# Editing a helical minibinder against YedW

An isoleucine near the end of the target chain offers a greasy foothold in a site otherwise rich in lysines and glutamates. The target was the transcriptional regulatory protein YedW from the Patescibacteria group, possibly a single domain of it, and the binder was an 81-residue miniprotein. Every structure here was modelled, and every effect on binding came from calculation rather than experiment.

Target sequence: MKEEKDKKVILIVEDELPLQKVLTEKLSHEGYLIIQAYNGKEGFDLALREKPDLILLDILMPVMDGGAMLEKLRADEWGKKAKVIIITNLADKEADNETKKYDVNDFLIKSDCKITDIVKKINETLKN

Starting binder: MRRLTRRELRRLEREARRLFRRAARSSSGDEGADLFLKGSALVSIALRQAARTDAFDERTKEDLLEAFDEAVEAYLRRLRR

The two are predicted to dock like this:
């Protein structure tokens, strides 16, 4: 296995602590280096500072929501090219309409996907 | 999302708890994770709806979060083995 500096870095932005733990443990087990953020403001600051290879973002967070984070990210020179996969537990049209105006690599619904689907999508996105 | 009634929110809570118990007993780590993801989605819906209304009291919210945390700890123990 390659040294830590060759590992891909994923920033997980998720305000539900138990879900954050599960995603972190699963993706760490798959060989990724994980950075954790628990709200949109923290996620934005860490994204620009750490410049992760991929951002896994929950768009519906109560404080600074993920949509606001993504909008600010896409206004930044590095951030407009950053790889983003949105995960969410909503399929309603309001959430879909807001997220569709942002340039993201993929959009996954938690209740409809398997953990292996999340891992597979991350692998596919990082190969490009 | 449409506003859910108190009865519908309690149904989501019960279903999430069922999924978490199944995840904790699963012999497959990936199957357990899948059940946990589905339960997590239901918890998120229930909590967001409760924040928009007075559908859950504080005790019910605490109990749901406790069940969620217990399921995560059971899952993490399997991953660390």
């Amino acid at each position: 296995m390659k040294e830590e500096k060759d590992k891909k870095v994923i920033l997980i932005v998720e305000d539900e602590l138990p879900l954050q733990k599960v995603l972190t443990e699963k993706l760490s087990h798959e060989g990724y280096l994980i950075i954790q953020a628990y709200n949109g403001k923290e996620g934005f600051d860490l994204a620009l500072r750490e410049k992760p290879d991929l951002i896994l973002l929950d768009i519906l967070m109560p404080v600074m929501d993920g949509g606001a984070m993504l909008e600010k990210l896409r206004a930044d020179e590095w951030g407009k090219k950053a790889k983003v996969i949105i995960i969410t537990n909503l399929a309603d049209k309001e959430a879909d309409n807001e997220t569709k105006k942002y340039d993201v690599n993929d959009f996954l619904i938690k209740s409809d996907c398997k953990i292996t689907d999340i891992v597979k999508k991350i692998n596919e996105t990082l190969k490009n | 999302m449409r506003r859910l009634t108190r009865r519908e929110l309690r149904r989501l809570e019960r279903e999430a708890r069922r999924l978490f118990r199944r995840a904790a007993r699963s012999s497959s780590g990936d199957e357990g994770a899948d059940l946990f993801l589905k339960g997590s989605a239901l918890v998120s819906i229930a909590l967001r709806q409760a924040a928009r209304t007075d559908a859950f009291d504080e005790r019910t919210k605490e109990d749901l979060l406790e069940a969620f945390d217990e399921a995560v700890e059971a899952y993490l123990r399997r991953l660390r083995r």

The binder's second helix ran past target Ile115 toward Glu16 and Asn89, while its third lay along the target helix carrying Pro18, Lys21, Val22 and Glu25. Each round made one or two replacements in the reference, the best design up to that point.

## Round 1: V72E

Binder Val72, in the third helix, rested against target Pro18, Lys21 and Val22. Replacing it with glutamate was predicted to be neutral, and the reference stayed. The variant could not be placed reliably, so whether the acid reached Lys21 was unknown.

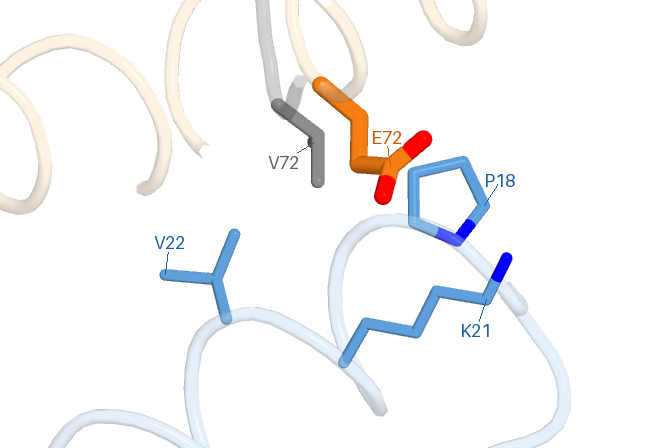
V72E beside target Pro18, Lys21 and Val22, with the old side chain gray, the new one orange and target residues blue. Throughout, dashed lines are the polar contacts of just the one model drawn; the text follows the consensus of the predictions, so the two can differ.

## Round 2: A41Y and F68S

Binder Ala41 touched target Lys110 and Ser111, while Phe68 lay against Glu16 and Pro18. Together, the replacements made no appreciable difference to the calculation and were dropped. Tyr41 added contact with target Asn89, but Ser68 only grazed Pro18. A gain at one position may have offset a loss at the other.

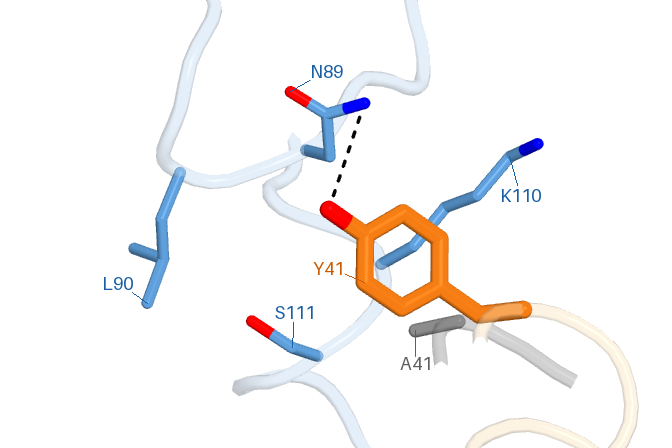
A41Y with target Asn89, Leu90, Lys110 and Ser111.

## Round 3: D30E

Binder Asp30 formed a salt bridge with target Lys26 and touched Ile115 and Thr116. The predicted effect of glutamate was negative, so aspartate stayed. No dependable pose emerged, but since the charge was unchanged, the extra methylene may have fitted poorly.

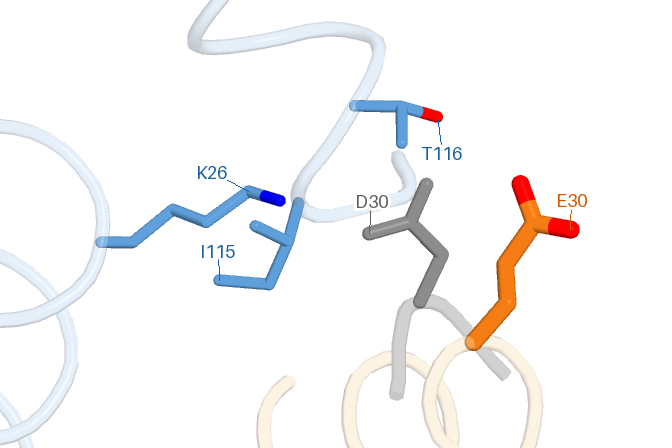
D30E near target Lys26, Ile115 and Thr116.

## Round 4: L37K

In the second helix, binder Leu37 leaned on target Ile115. Lysine was disfavored by the calculation and discarded. Its position was uncertain, though putting a charge against a hydrocarbon side chain, close to target lysines, would plausibly be costly.

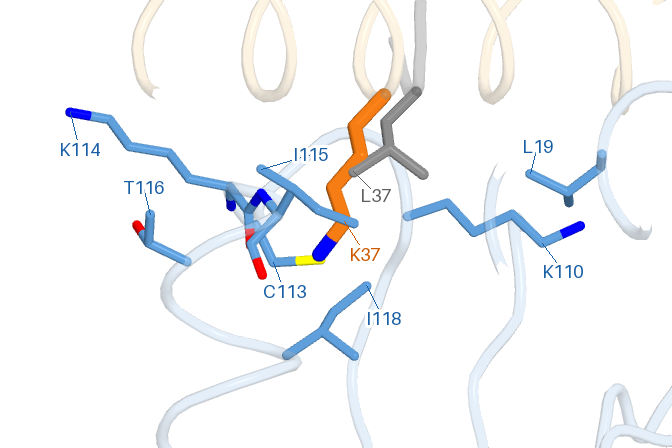
L37K laid onto the earlier design's pose, amid target Leu19, Lys110, Ile115, Ile118 and their neighbors.

## Round 5: F68Y

This replacement added a hydroxyl to binder Phe68, the ring against target Glu16 and Pro18. It was predicted to be beneficial and entered the reference. Tyr68 kept the proline contact and hydrogen-bonded to Glu16, which probably suited a spot where nonpolar surface met a carboxylate.

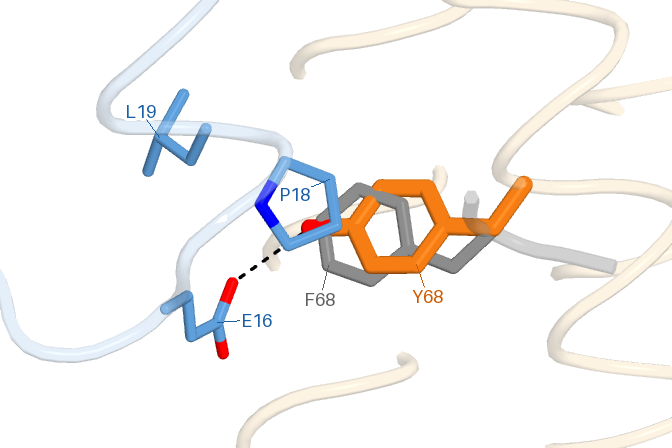
F68Y with target Glu16, Pro18 and Leu19.

## Round 6: Y75W

Binder Tyr75, farther along the third helix, contacted target Val22. The calculation strongly favored tryptophan, and it was carried forward. Trp75 spanned Val22 and Glu25, its broader ring presumably covering more of the target helix. Binder Ser40 and Tyr68 also met target Leu19, although Tyr68 lost its hydrogen bond to Glu16.

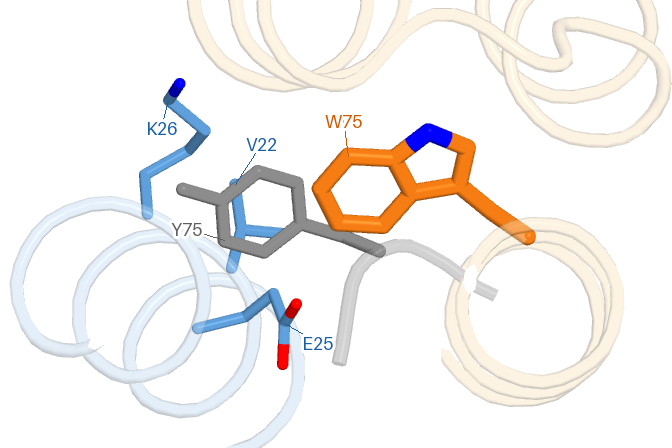
Y75W against target Val22, Glu25 and Lys26, with the old binder laid onto the new pose.

## Round 7: V43Y and L65Y

Binder Val43 scarcely reached target Glu16, and Leu65 only brushed Pro18. The predicted effect of two tyrosines was positive, and both joined the reference. Tyr43 settled against Glu16 and Tyr65 against Pro18. Meanwhile, binder Tyr68 regained its hydrogen bond and Trp75 reached target Lys26. The larger rings probably filled gaps, though neither could be credited alone.

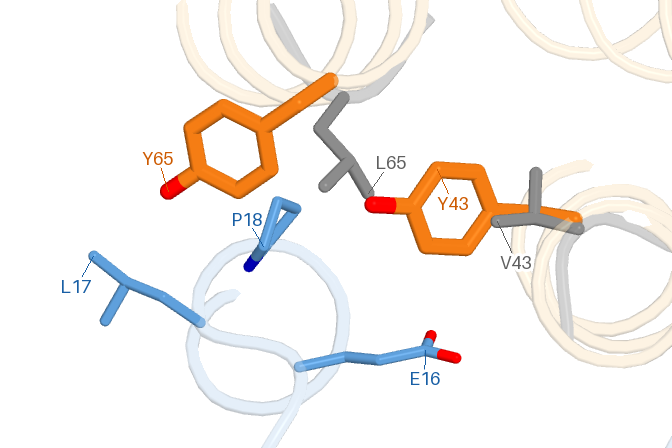
V43Y and L65Y around target Glu16, Leu17 and Pro18.

## Round 8: S44R and R48A

Binder Ser44 hydrogen-bonded to target Asn89, while Arg48 touched Leu60 and bonded to its backbone. The pair of replacements was predicted to be neutral and was not kept. Arg44 formed salt bridges with target Glu14, Asp15, Glu16 and Asp58 and took over the backbone bond, but sat near the like charge of Lys110. Ala48 made no lasting contact. Moving the arginine seemed to trade one set of interactions for another.

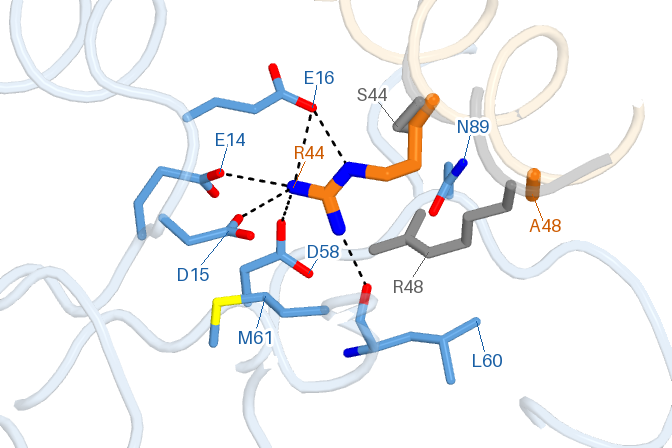
S44R and R48A near target Glu14, Asp15, Glu16, Asp58, Leu60 and Asn89.

## Round 9: S40I and Y68F

Binder Ser40 hydrogen-bonded to target Glu16 and Lys110 and touched Leu19; Tyr68 bonded to Glu16 and lay on Pro18. Removing both hydroxyls was predicted to be highly deleterious, and the reference stood. Ile40 still touched Leu19, and Phe68 met Pro18 and Leu19, but their hydrogen bonds were gone. Depriving charged target groups of partners was a likely cost, though this round could not apportion it.

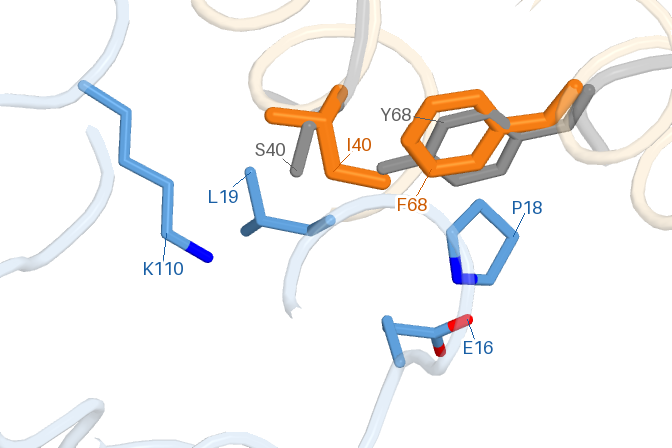
S40I and Y68F with target Glu16, Pro18, Leu19 and Lys110.

## Round 10: A33F and L37D

Binder Ala33 sat against target Lys26 and Ile115, and Leu37 now contacted both Ile115 and Ile118. The calculation heavily disfavored the combination, which was set aside. Without a trustworthy pose, the cause remained open. Phenylalanine may have crowded a tight space, and aspartate, like lysine earlier, may have suited the isoleucines poorly.

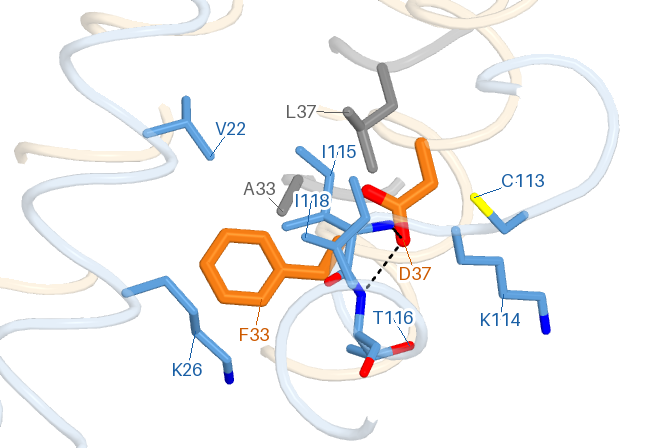
A33F and L37D among target Val22, Lys26, Ile115, Ile118 and nearby residues.

## Round 11: D69R

Binder Asp69 touched target Pro18 and formed a salt bridge with Lys21. Reversing its charge left predicted binding about the same, and the reference was unchanged. Arg69 lost the bridge and only skimmed Pro18. That ion pair may have been worth little, as is common where water competes for the charges.

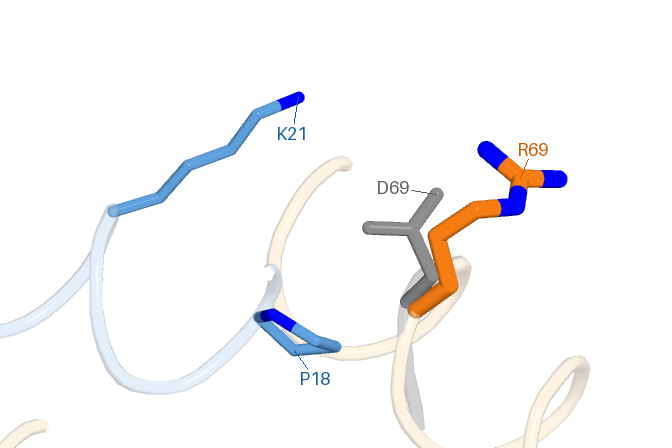
D69R beside target Pro18 and Lys21.

## Round 12: D34Y and R48K

Binder Asp34 touched target Lys114 and hydrogen-bonded to the backbone of Ile115, while Arg48 bonded to the backbone of Leu60. The predicted effect was sharply negative, so neither replacement was retained. Tyr34 hardly met Ser111 and Cys113, Lys48 hardly met Leu60, and binder Asp30 lost its salt bridge to target Lys26. Losing backbone bonds at both ends of the helix may have loosened its hold.

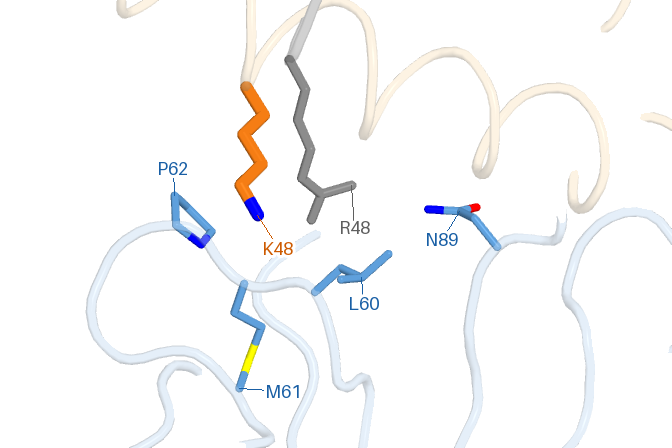
R48K near target Leu60, Met61, Pro62 and Asn89.

## Round 13: W75F

Binder Trp75 covered target Val22, Glu25 and Lys26. Phenylalanine was strongly disfavored by the calculation, and tryptophan remained. Phe75 kept Val22 and Lys26 but missed Glu25, and some second-helix contacts shifted. Tyrosine had missed Glu25 too, suggesting that this position needed the reach of the larger ring system.

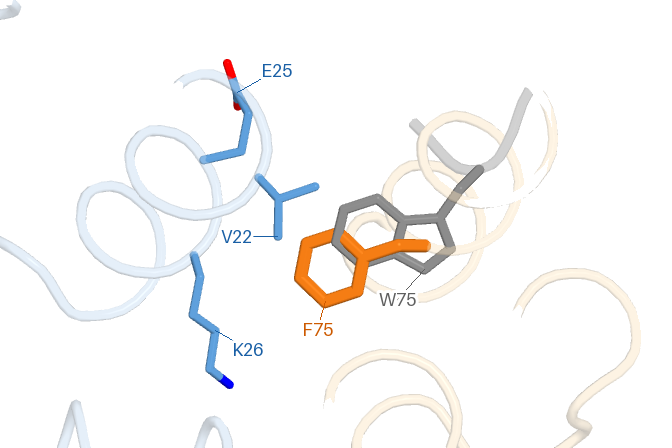
W75F against target Val22, Glu25 and Lys26.

## Round 14: G29E

Binder Gly29, in the second helix, was only just in contact with target Lys26. Glutamate was predicted to be neutral and was not adopted. Glu29 formed a salt bridge with Lys26 and a hydrogen bond with His29, but approached the target's Glu25. That repulsion, plus the loss of Lys26 contacts by binder Ala33 and Trp75, may have cancelled the gains.

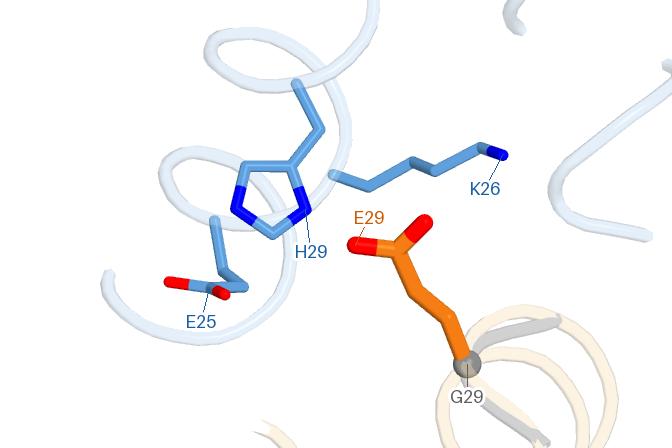
G29E with target Glu25, Lys26 and His29.

## Round 15: F36R and L79A

Binder Phe36 rested on target Val22, and Leu79 on Glu25. These replacements were predicted to be very deleterious and went no further. The model offered no reliable arrangement to inspect. Either a charge beside the valine or the trimmed leucine could have been responsible.

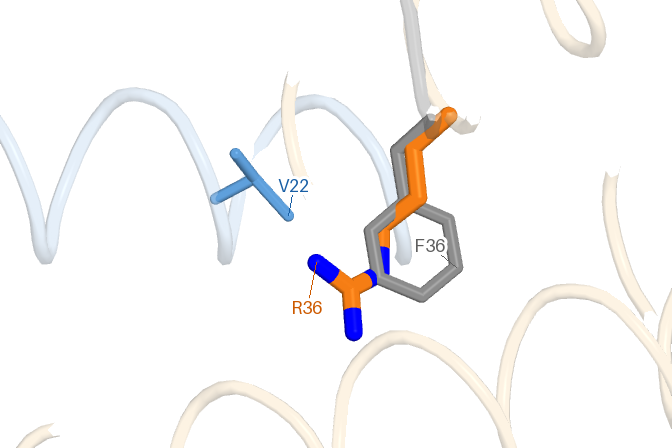
F36R beside target Val22.

## Round 16: S40I

Binder Ser40, the partner of target Glu16 and Lys110 beside Leu19, was now replaced alone. The calculation disfavored isoleucine by a wide margin, so serine stayed. The pose was uncertain, but this replacement was enough for a large predicted loss even with Tyr68 intact. A bulkier side chain without a hydroxyl probably could not serve the two charged groups.

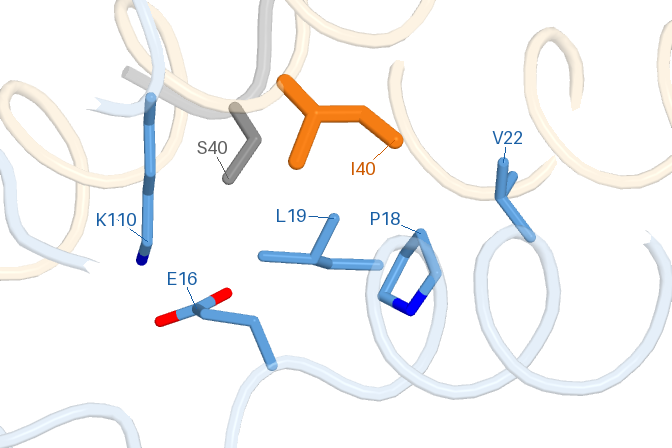
S40I amid target Glu16, Pro18, Leu19, Val22 and Lys110.

## Round 17: A46L and D69R

Binder Ala46 had no persistent target contact, while Asp69 touched Pro18 and paired with Lys21. The predicted effect was negligible, and the reference held. Leu46 also stayed clear of the target, and Arg69 again just brushed Pro18, consistent with neither position contributing much.

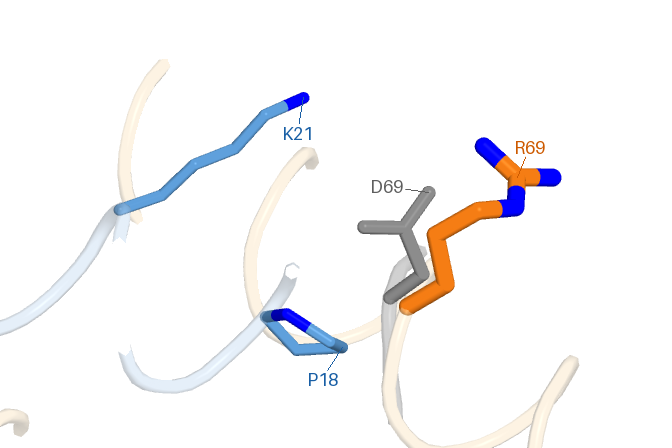
D69R with target Pro18 and Lys21.

## What YedW wants from a binder

The best design was the reference from round 7, carrying V43Y, L65Y, F68Y and Y75W. Its predicted binding was far better than the starting design's, and its interface was modelled with confidence.

Final binder: MRRLTRRELRRLEREARRLFRRAARSSSGDEGADLFLKGSALYSIALRQAARTDAFDERTKEDLYEAYDEAVEAWLRRLRR

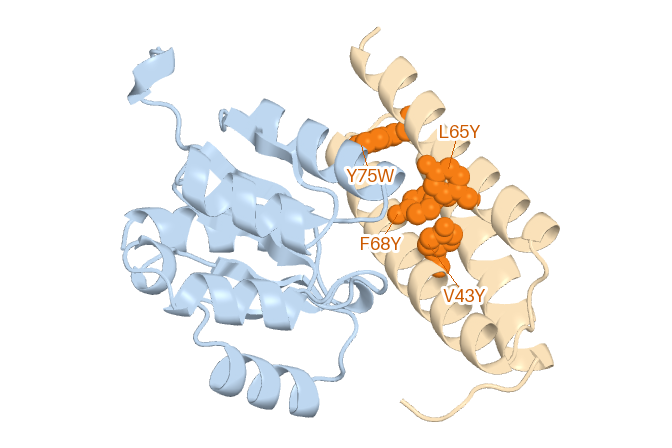
The final complex, with the target pale blue, the binder pale orange and the side chains that differ from the start as orange spheres.

The predictions favored broad aromatic cover of the target helix. Tryptophan at binder position 75, across target Val22, Glu25 and Lys26, did much better than either smaller ring. Around target Glu16 and Pro18, the calculation preferred tyrosine to phenylalanine at binder position 68, and favored tyrosines at 43 and 65 as a pair.

On the binder's second helix, it favored the small, polar Ser40 between target Glu16 and Lys110, the nonpolar Leu37 against Ile115 and Ile118, and the short Asp30 beside Lys26. Binder Ala33, Asp34, Phe36, Arg48 and Leu79 also looked worth preserving, although they were changed only in pairs.

New salt bridges from binder positions 29 and 44 brought no net predicted gain, and position 69 tolerated a charge reversal. The changes to avoid, by these predictions, were charge at binder position 37, a longer acid at 30, a bulky hydrophobe in place of Ser40 and a smaller ring at 75.